# Reading a Nanobody Interface, Edit by Edit

The target is a bacterial DUF721 domain-containing protein, and the binder is a nanobody. Every structure and every effect on binding described here comes from a structure prediction model's scoring of the interface; none has been measured. Residues are numbered sequentially along each chain shown.

Target sequence: MEPIAEIIRRVLSRKGLEKGIKEAEVLGKWPQIAGTVLANHAEAVAIEKGILFLRVMDSAWRNELSLLSEELIKKINDDFGEKRVNRIHLI

Starting nanobody: EVQLQASGGGLVQPGGSLRLSCAASGIPVSKYLMSWYRQAPGKQREVVATIGRRGFTRYQDSVEGRFTISRDMAKNTVYLQMNSLKPEDTAVYFCNALNVLNEDLNYWGQGTQVTVSS

Folding the sequences together gives this model.
């Protein structure tokens, strides 16, 4: 017999798991979405609260990517057909 | 129609200088990663110089200090100033425009011959 509280807890845990899966999908598809040039200069390391964290080793490319941020967000979200990223943060 | 028209090549003595021009139409050079490539007979095409949308520049080690890539937004043109030319700089030089957000947008100009010979 399963109490209603445990059913609710499992549903909420599935929502948390689904969010984690969707975030992992963005990180996993990053090289494909970004293309060869950007993927060679920027690594997608994490997503938190819709913020995509990119590690960029080259300061000139950090400056280039800051110019491209809005277009890149649109490209990512268009690829998934829904909003997965709302901001890019360069580390 | 996108066109990249490369010009300014020629025959020059070692130690001489040339300025190559790549006039673009159909795209604004300011929105593309612009590069000069060269290809010597029997060799693979190699990147020589690149200028980014924000203006950063990068050079192949063998030309750094001798070549300068630049652009003129009003003329929609990219340049390669080549100084202290050496026989090993002899090649056909090509300009390239790449959209880093959509790599299907990758355009090549026709080459211009540079020959460095005494």
């Amino acid at each position: 017999m399963e109490p209603i509280a445990e059913i609710i807890r499992r549903v909420l845990s599935r929502k948390g798991l689904e969010k984690g899966i969707k975030e992992a999908e963005v990180l996993g598809k990053w090289p494909q979405i970004a293309g060869t040039v950007l993927a060679n200069h920027a690594e997608a390391v994490a997503i938190e609260k819709g913020i995509l964290f990119l590690r960029v080793m080259d300061s000139a490319w950090r400056n280039e990517l800051s110019l491209l941020s809005e277009e890149l967000i649109k490209k990512i979200n268009d690829d998934f057909g829904e909003k997965r990223v709302n901001r890019i943060h360069l580390i | 129609e996108v066109q990249l028209q490369a010009s300014g090549g020629g025959l020059v003595q070692p130690g001489g200088s040339l300025r190559l021009s790549c006039a673009a139409s159909g795209i604004p050079v300011s929105k593309y990663l612009m590069s000069w490539y060269r290809q010597a007979p029997g060799k693979q095409r190699e990147v020589v110089a690149t200028i980014g949308r924000r203006g950063f520049t990068r050079y192949q080690d063998s030309v750094e200090g001798r070549f300068t890539i630049s652009r003129d937004m009003a003329k929609n043109t990219v340049y390669l100033q080549m100084n202290s030319l050496k026989p090993e700089d002899t090649a056909v030089y090509f300009c390239n425009a790449l959209n880093v957000l959509n790599e299907d947008l990758n355009y090549w100009g026709q080459g211009t011959q540079v020959t460095v010979s005494s």

How does the starting design sit? It lies mostly against target helices. From CDR1, Leu33 rests on the target's Trp61. In CDR2, Arg53 pairs with Glu71, Arg54 reaches Asn63, Phe56 covers Ala60 and Trp61, and Arg58 pairs with Asp58. In CDR3, Val100 meets Val37 and Leu38, Leu101 lies on Leu68, Glu71 and Leu72, and Glu103 hydrogen-bonds around Thr36. This is the first parent.

## Leu101→Phe + Glu103→Leu

In the parent, Leu101 packs against the target's Leu68, Glu71 and Leu72, and its backbone hydrogen-bonds to Lys75. Glu103 bonds to Thr36 and to the backbones of Thr36 and Val37. What follows if one becomes aromatic and the other loses its charge? Predicted affinity falls sharply, and the parent stays. The model settles on no reliable placement for either new residue. Leucine cannot replace glutamate's hydrogen bonds, which may contribute, but the two edits cannot be separated here.

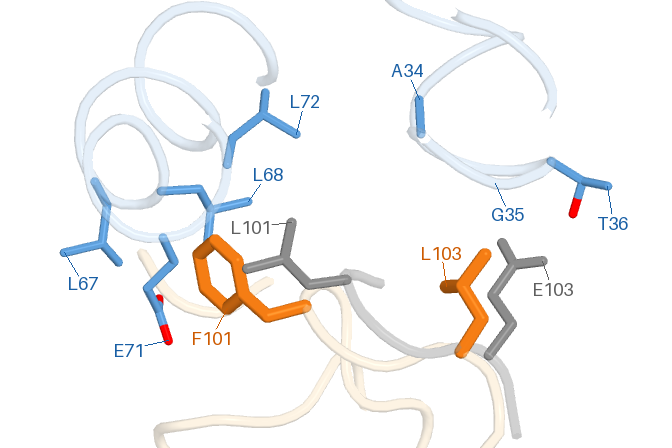
Leu101→Phe and Glu103→Leu laid onto the parent's pose, old side chains gray, new ones orange, and target residues, including Thr36, Leu68 and Glu71, blue. In every panel, a dashed line is a polar contact in that particular model; the text follows the consensus of the predictions, so the two can differ.

## Gly55→Glu

Gly55, in CDR2, makes only marginal contact with the target's Glu64. Does a long, acidic side chain matter here? Predicted affinity hardly moves, so the parent is kept. Glu55 comes no closer to Glu64 than glycine did, which probably explains the small effect.

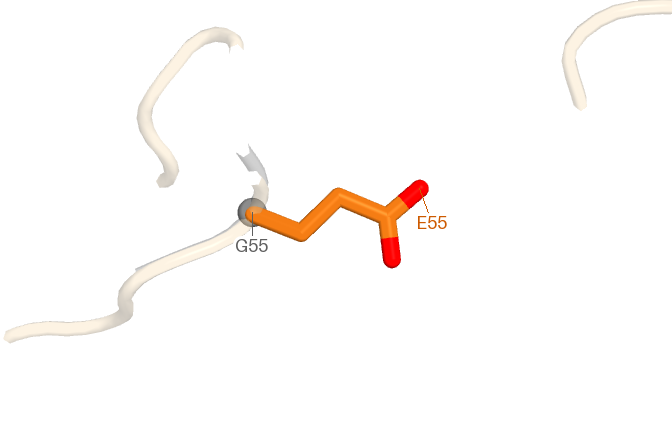
Gly55→Glu, with no target residue close enough to be drawn.

## Leu101→Met

Back to Leu101, with its packing on Leu68, Glu71 and Leu72. Methionine is also nonpolar, but unbranched. Is that close enough? The answer is a steep drop in predicted affinity, and the edit is not carried forward. Met101 has no dependable modelled position. Perhaps this spot depends on leucine's particular shape, not just on its being nonpolar.

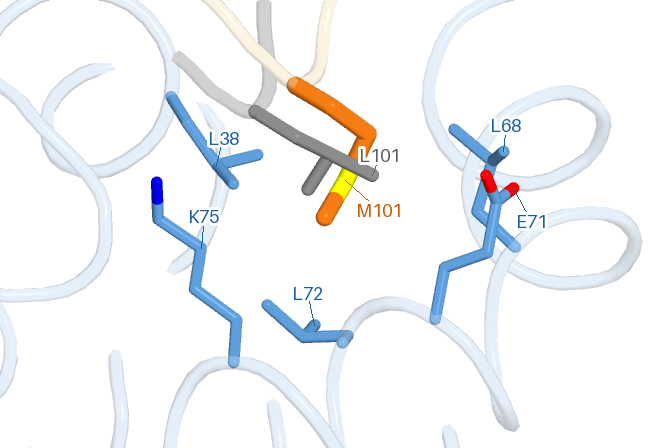
Leu101→Met beside the target's Leu38, Leu68, Glu71, Leu72 and Lys75.

## Leu101→Lys

The same leucine sits near an acid, the target's Glu71. Could a positive charge make use of it? Predicted affinity again falls by a large margin, and the parent remains. No trustworthy pose emerges for Lys101. A likely cost is placing a charged group where leucine met the nonpolar Leu68 and Leu72.

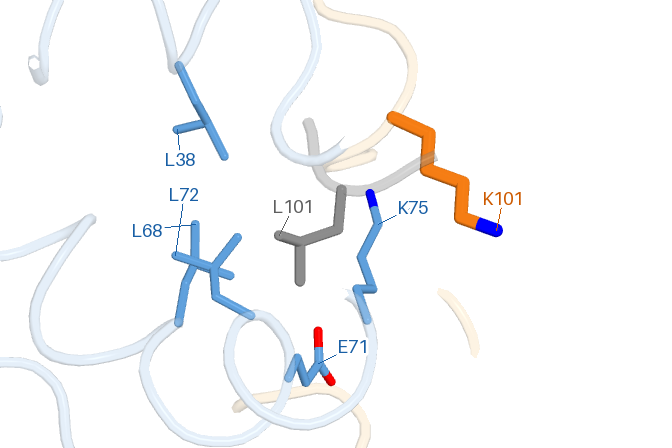
Leu101→Lys beside the target's Leu38, Leu68, Glu71, Leu72 and Lys75.

## Gly52→Met

Gly52, in CDR2, has no side chain and only grazes the target's Glu64. What does a long, nonpolar one do here? Predicted affinity rises, and Met52 joins the parent. It now packs against Ala60, Trp61 and Glu64, while Phe56 shifts from Trp61 toward Asn63. The new nonpolar contact with Ala60 and Trp61 is a plausible source of the gain.

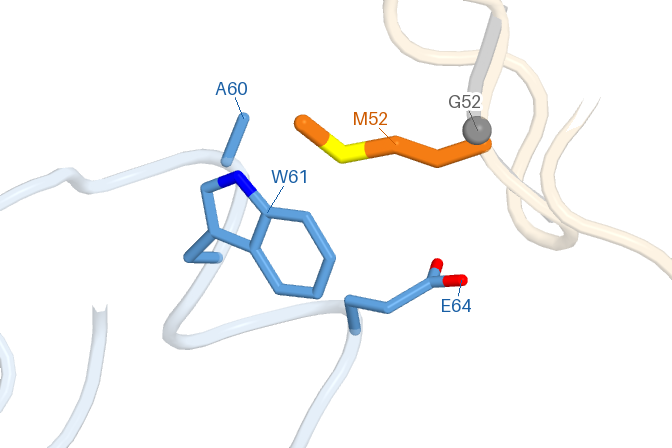
Gly52→Met beside the target's Ala60, Trp61 and Glu64.

## Arg53→Thr + Leu98→Pro

In the current parent, Arg53 packs on the target's Leu68, forms a salt bridge with Glu71 and hydrogen-bonds to Glu64 through its backbone. Leu98, in CDR3, packs on Val37. Can a short polar residue and a proline stand in? Predicted affinity falls sharply, and the parent is unchanged. Thr53 bonds to Glu64 but loses Glu71, while Pro98 holds no steady contact. Proline's rigidity may disturb the loop, though the pair leaves the blame unassigned.

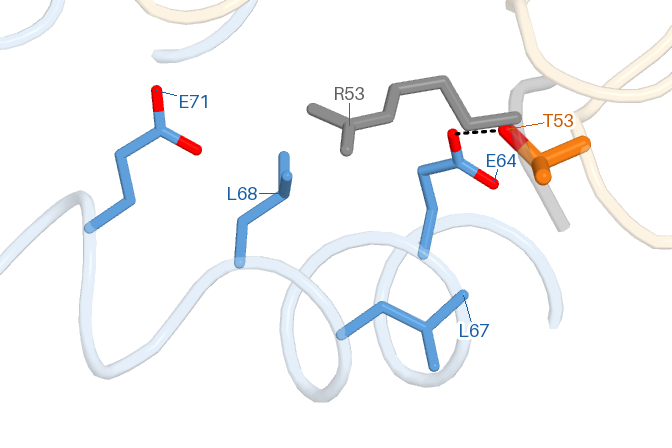
Arg53→Thr beside the target's Glu64, Leu67, Leu68 and Glu71.

## Leu33→Asp + Phe56→Leu

Leu33 packs on the target's Trp61; Phe56 packs on Ala60 and Asn63. What if the first becomes acidic and the second loses its ring? Predicted affinity drops steeply, and neither edit is kept. Neither residue has a confident position. An acid facing Trp61 is a likely problem, but this variant alone cannot show which edit matters more.

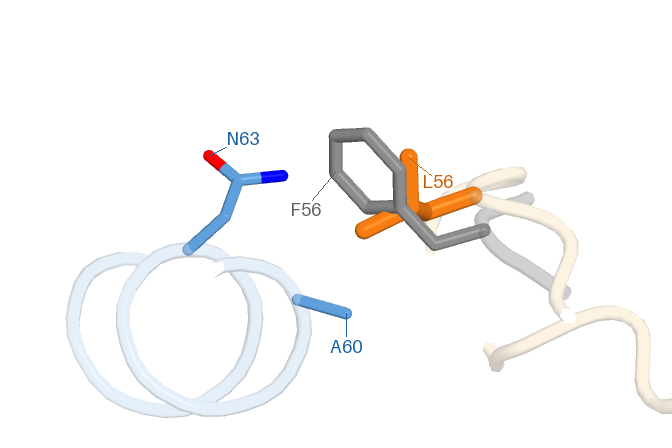
Phe56→Leu beside the target's Ala60 and Asn63.

## Arg53→Met

Arg53 still holds its salt bridge with the target's Glu71 and its packing on Leu68. Is that charge needed, or will a nonpolar chain serve? Predicted affinity rises, and Met53 enters the parent. The backbone bond to Glu64 survives, Met53 packs on Glu64, and neighboring Arg54 now also bonds to the backbone of Asn63. The salt bridge is evidently not essential to the prediction, but these contacts don't fully explain the improvement.

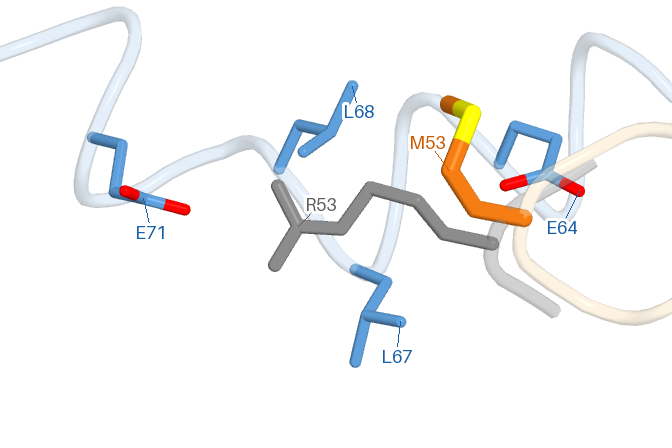
Arg53→Met beside the target's Glu64, Leu67, Leu68 and Glu71.

## Arg54→Ala

Arg54 looks busy: it packs on the target's Asn63, Glu64 and Leu67, its side chain bonds to the backbone of Asn63, and its own backbone bonds to Glu64. How much does all this count for? Predicted affinity stays about level, and the parent keeps its arginine. Ala54 retains only the backbone bond, while Met53 and Val100 gain contacts with Leu68, and Val100 also reaches Trp61. Those gains may offset the loss.

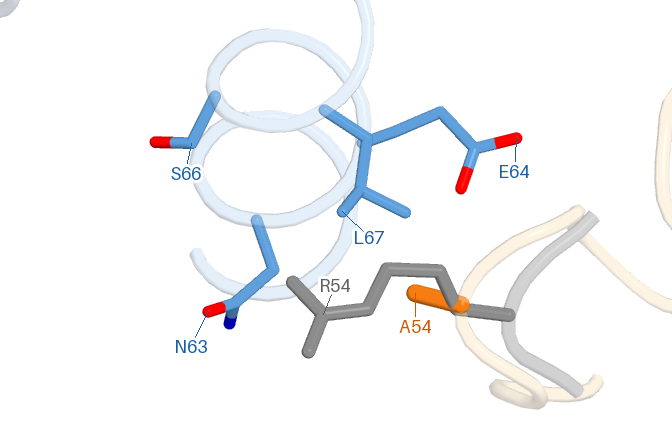
Arg54→Ala beside the target's Asn63, Glu64, Ser66 and Leu67.

## Phe56→Leu

Here Phe56, packed on the target's Ala60 and Asn63, changes alone. Does a smaller nonpolar residue suffice? Predicted affinity falls, though not drastically, and phenylalanine stays. Leu56 keeps Ala60 but loses Asn63, which may account for the decline. The drop is milder than when Leu33→Asp came along, so that earlier collapse probably owes something to Asp33.

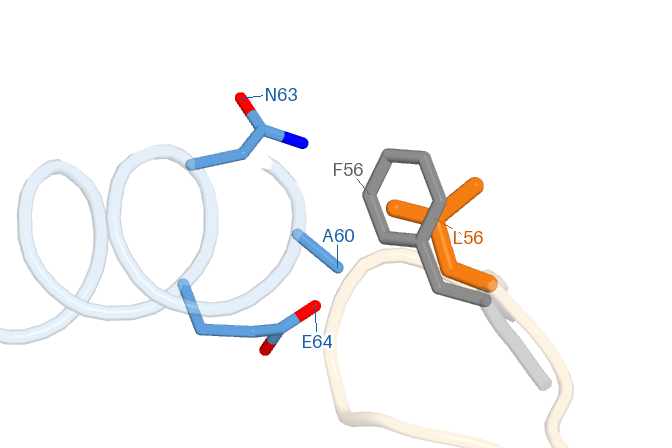
Phe56→Leu beside the target's Ala60, Asn63 and Glu64.

## Leu98→Pro + Leu101→Phe

Leu98 packs on the target's Val37; Leu101 packs on Leu68 and Glu71, with its backbone bonded to Lys75. What happens when both CDR3 positions change? Predicted affinity plunges, and the parent stands. Neither new residue is placed with confidence. A rigid proline and a bulkier ring could each upset the loop, and the two effects remain entangled.

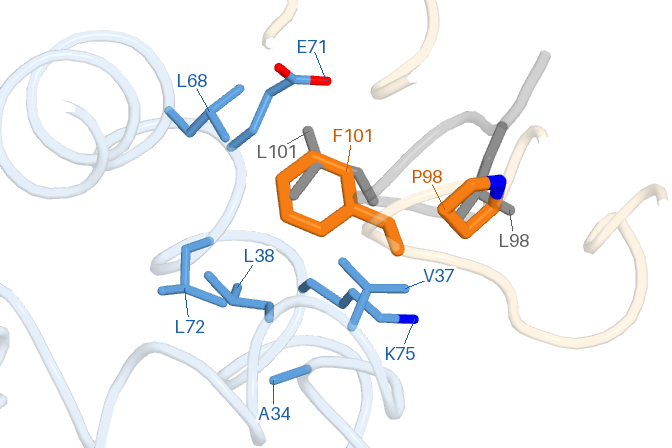
Leu98→Pro and Leu101→Phe near target residues including Val37, Leu68, Glu71 and Lys75.

## Arg58→Asn

Arg58, at the far end of CDR2, forms a salt bridge with the target's Asp58. Can an uncharged polar residue replace it? Predicted affinity falls, and arginine is retained. Asn58 finds no lasting contact, although Leu101 picks up Leu72. Losing the opposite-charge pairing is the likely reason.

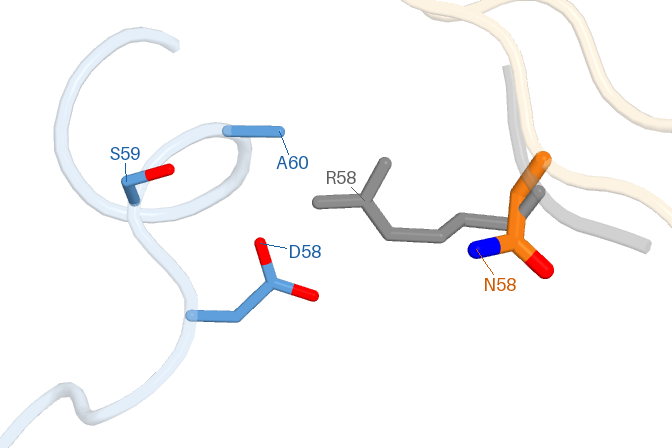
Arg58→Asn beside the target's Asp58, Ser59 and Ala60.

## Leu101→Phe

Now phenylalanine replaces Leu101 with no companion edit, giving up leucine's place on the target's Leu68 and Glu71. Does the ring work by itself? Predicted affinity falls sharply, so the parent holds. Yet Phe101 packs on more residues: Leu38, Leu68, Glu71, Leu72 and Lys75. It loses the backbone bond to Lys75, and Arg54 loses its bond to Asn63. More contact is not better contact; the ring's bulk may strain the fit.

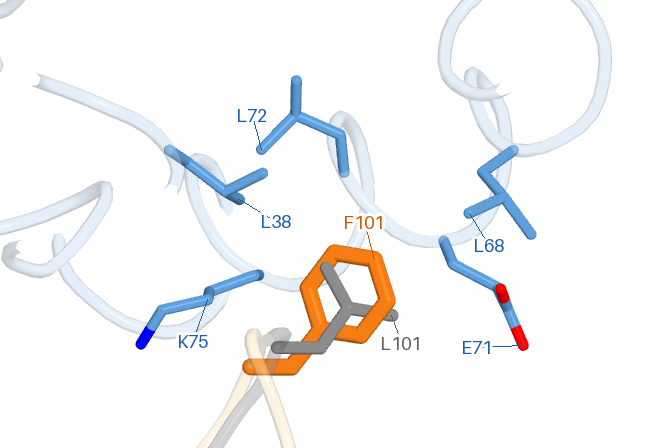
Leu101→Phe beside the target's Leu38, Leu68, Glu71, Leu72 and Lys75.

## Phe56→Asn

Phe56 touches the target's Ala60 and Asn63. What if a small polar residue takes its place? Predicted affinity is essentially unchanged, and the parent keeps phenylalanine. Asn56 still packs on Ala60 and hydrogen-bonds to Asn63 and Glu64, while Met53 loses its packing on Glu64. The new polar bonds may compensate for the missing ring.

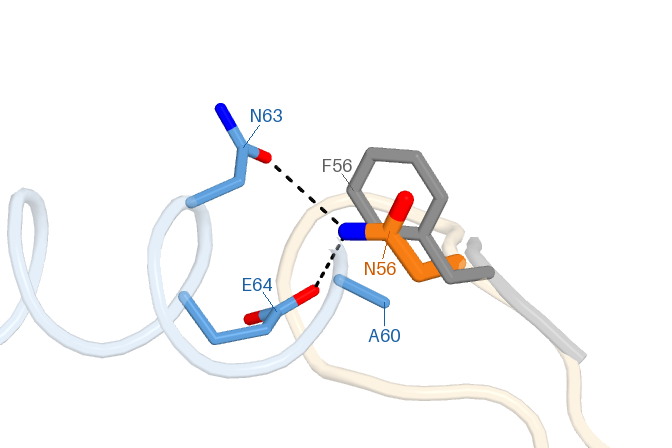
Phe56→Asn beside the target's Ala60, Asn63 and Glu64.

## Arg54→Ala + Phe56→Ala

Arg54 spans the target's Asn63, Glu64 and Leu67; Phe56 lies on Ala60 and Asn63. What remains if both side chains are cut back to alanine? Predicted affinity rises, and both edits enter the parent. Ala54 keeps its backbone bond to Glu64, and Ala56 only skims Ala60. The contacts do not explain a gain. Arg54→Ala alone was neutral, so the benefit may lie in Ala56 or in the combination.

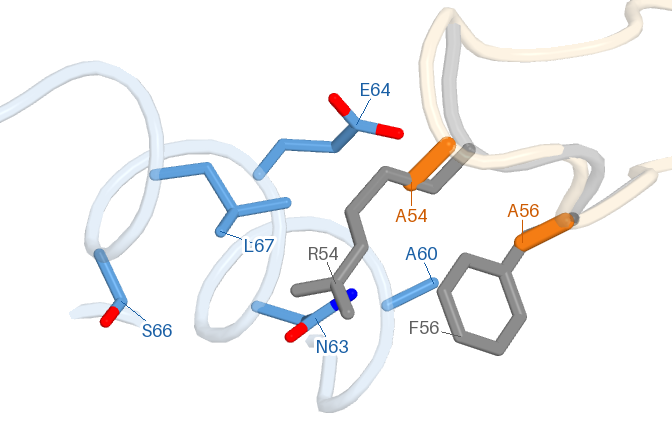
Arg54→Ala and Phe56→Ala near the target's Ala60, Asn63, Glu64, Ser66 and Leu67.

## Leu101→Arg

Leu101 packs on the target's Leu68 and Glu71 and bonds to Lys75 through its backbone. Could arginine keep all that and add a charge pair? Predicted affinity falls steeply, and leucine stays. Yet Arg101 does pack on Leu68, bridge to Glu71 and keep the backbone bond. The listed contacts therefore fail to explain the loss; a cost for placing charge in a partly nonpolar site is one possibility.

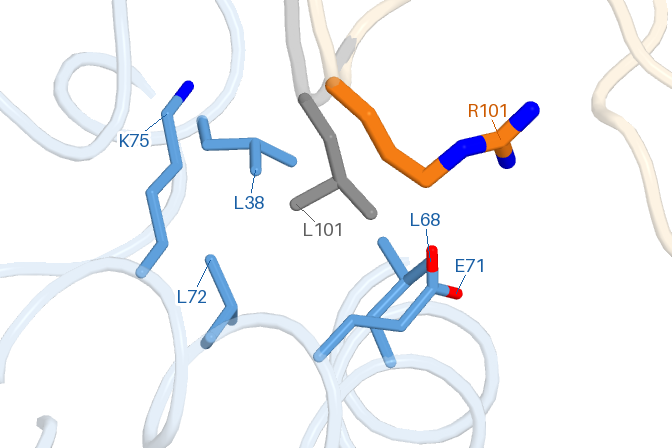
Leu101→Arg beside the target's Leu38, Leu68, Glu71, Leu72 and Lys75.

## Val100→Ala

Val100 packs on the target's Val37 and Leu38. Is a smaller nonpolar residue enough? Predicted affinity falls, and valine remains. Ala100 makes only faint contact with Ala34, Leu38 and Leu68, though Met53 gains Leu68. The lost nonpolar bulk is the probable cause.

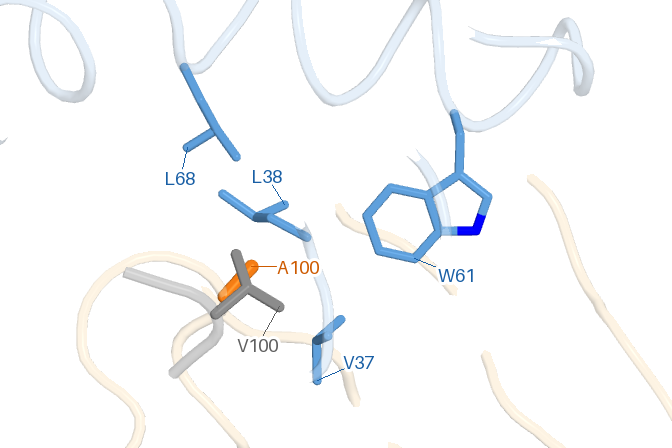
Val100→Ala beside the target's Val37, Leu38, Trp61 and Leu68.

## Leu101→Tyr

Leu101 still holds the target's Leu68, Glu71 and Lys75. Can a ring with a polar end do the job? Predicted affinity falls sharply, and the parent is unchanged. Tyr101 packs on Leu38, Leu72 and Lys75 instead, losing Leu68, Glu71 and the backbone bond. Its larger size probably forces a different fit.

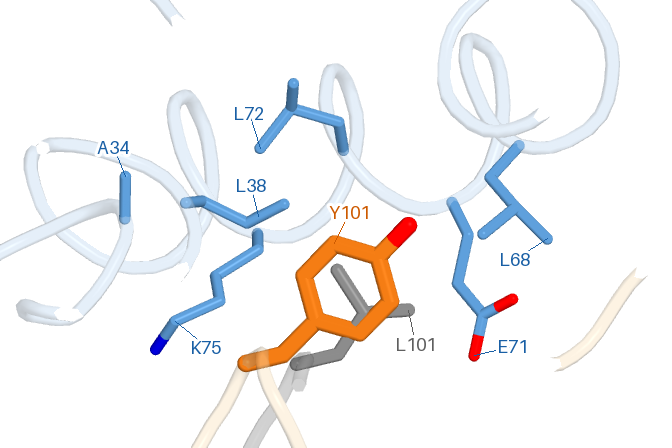
Leu101→Tyr near target residues including Leu38, Leu68, Glu71, Leu72 and Lys75.

## The best design

The last parent is the best design, carrying Gly52→Met, Arg53→Met, Arg54→Ala and Phe56→Ala. Its predicted affinity is far above the starting design's, and its modelled interface is confident.

Final nanobody: EVQLQASGGGLVQPGGSLRLSCAASGIPVSKYLMSWYRQAPGKQREVVATIMMAGATRYQDSVEGRFTISRDMAKNTVYLQMNSLKPEDTAVYFCNALNVLNEDLNYWGQGTQVTVSS

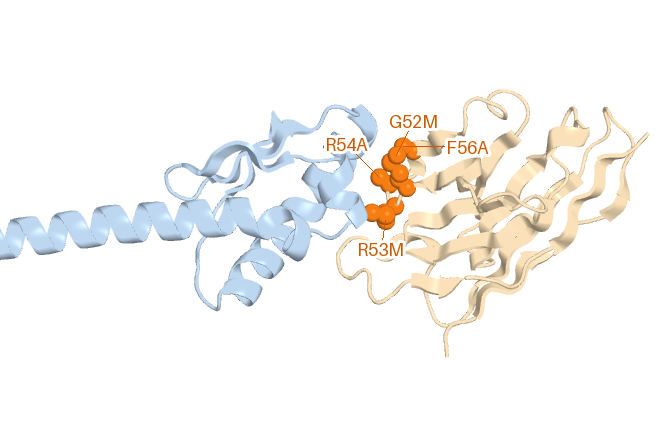
The whole final complex, target pale blue and binder pale orange, with the side chains that differ from the start as orange spheres.

## What this target wants from a binder

The predictions favor leucine at 101 above all: Phe, Met, Lys, Arg and Tyr all bring large losses, even where contacts are kept or added. They favor valine over alanine at 100, against the target's Val37 and Leu38, and a positive charge at 58, facing Asp58.

In CDR2, methionine suits position 52, over Ala60 and Trp61, and beats arginine at 53. Position 54 needs little side chain, since its backbone still bonds to Glu64, and position 55 tolerates glutamate. Position 56 is subtler: leucine hurts, asparagine is neutral, and alanine has been seen only in the favorable pair with Ala54.

Leu33, Leu98 and Glu103 are best left alone, but more cautiously, because each changed only alongside another edit. Above all, avoid judging an edit by how much it touches: at 101, extra contacts accompany a worse prediction, while at 54 and 56, trimming accompanies a better one.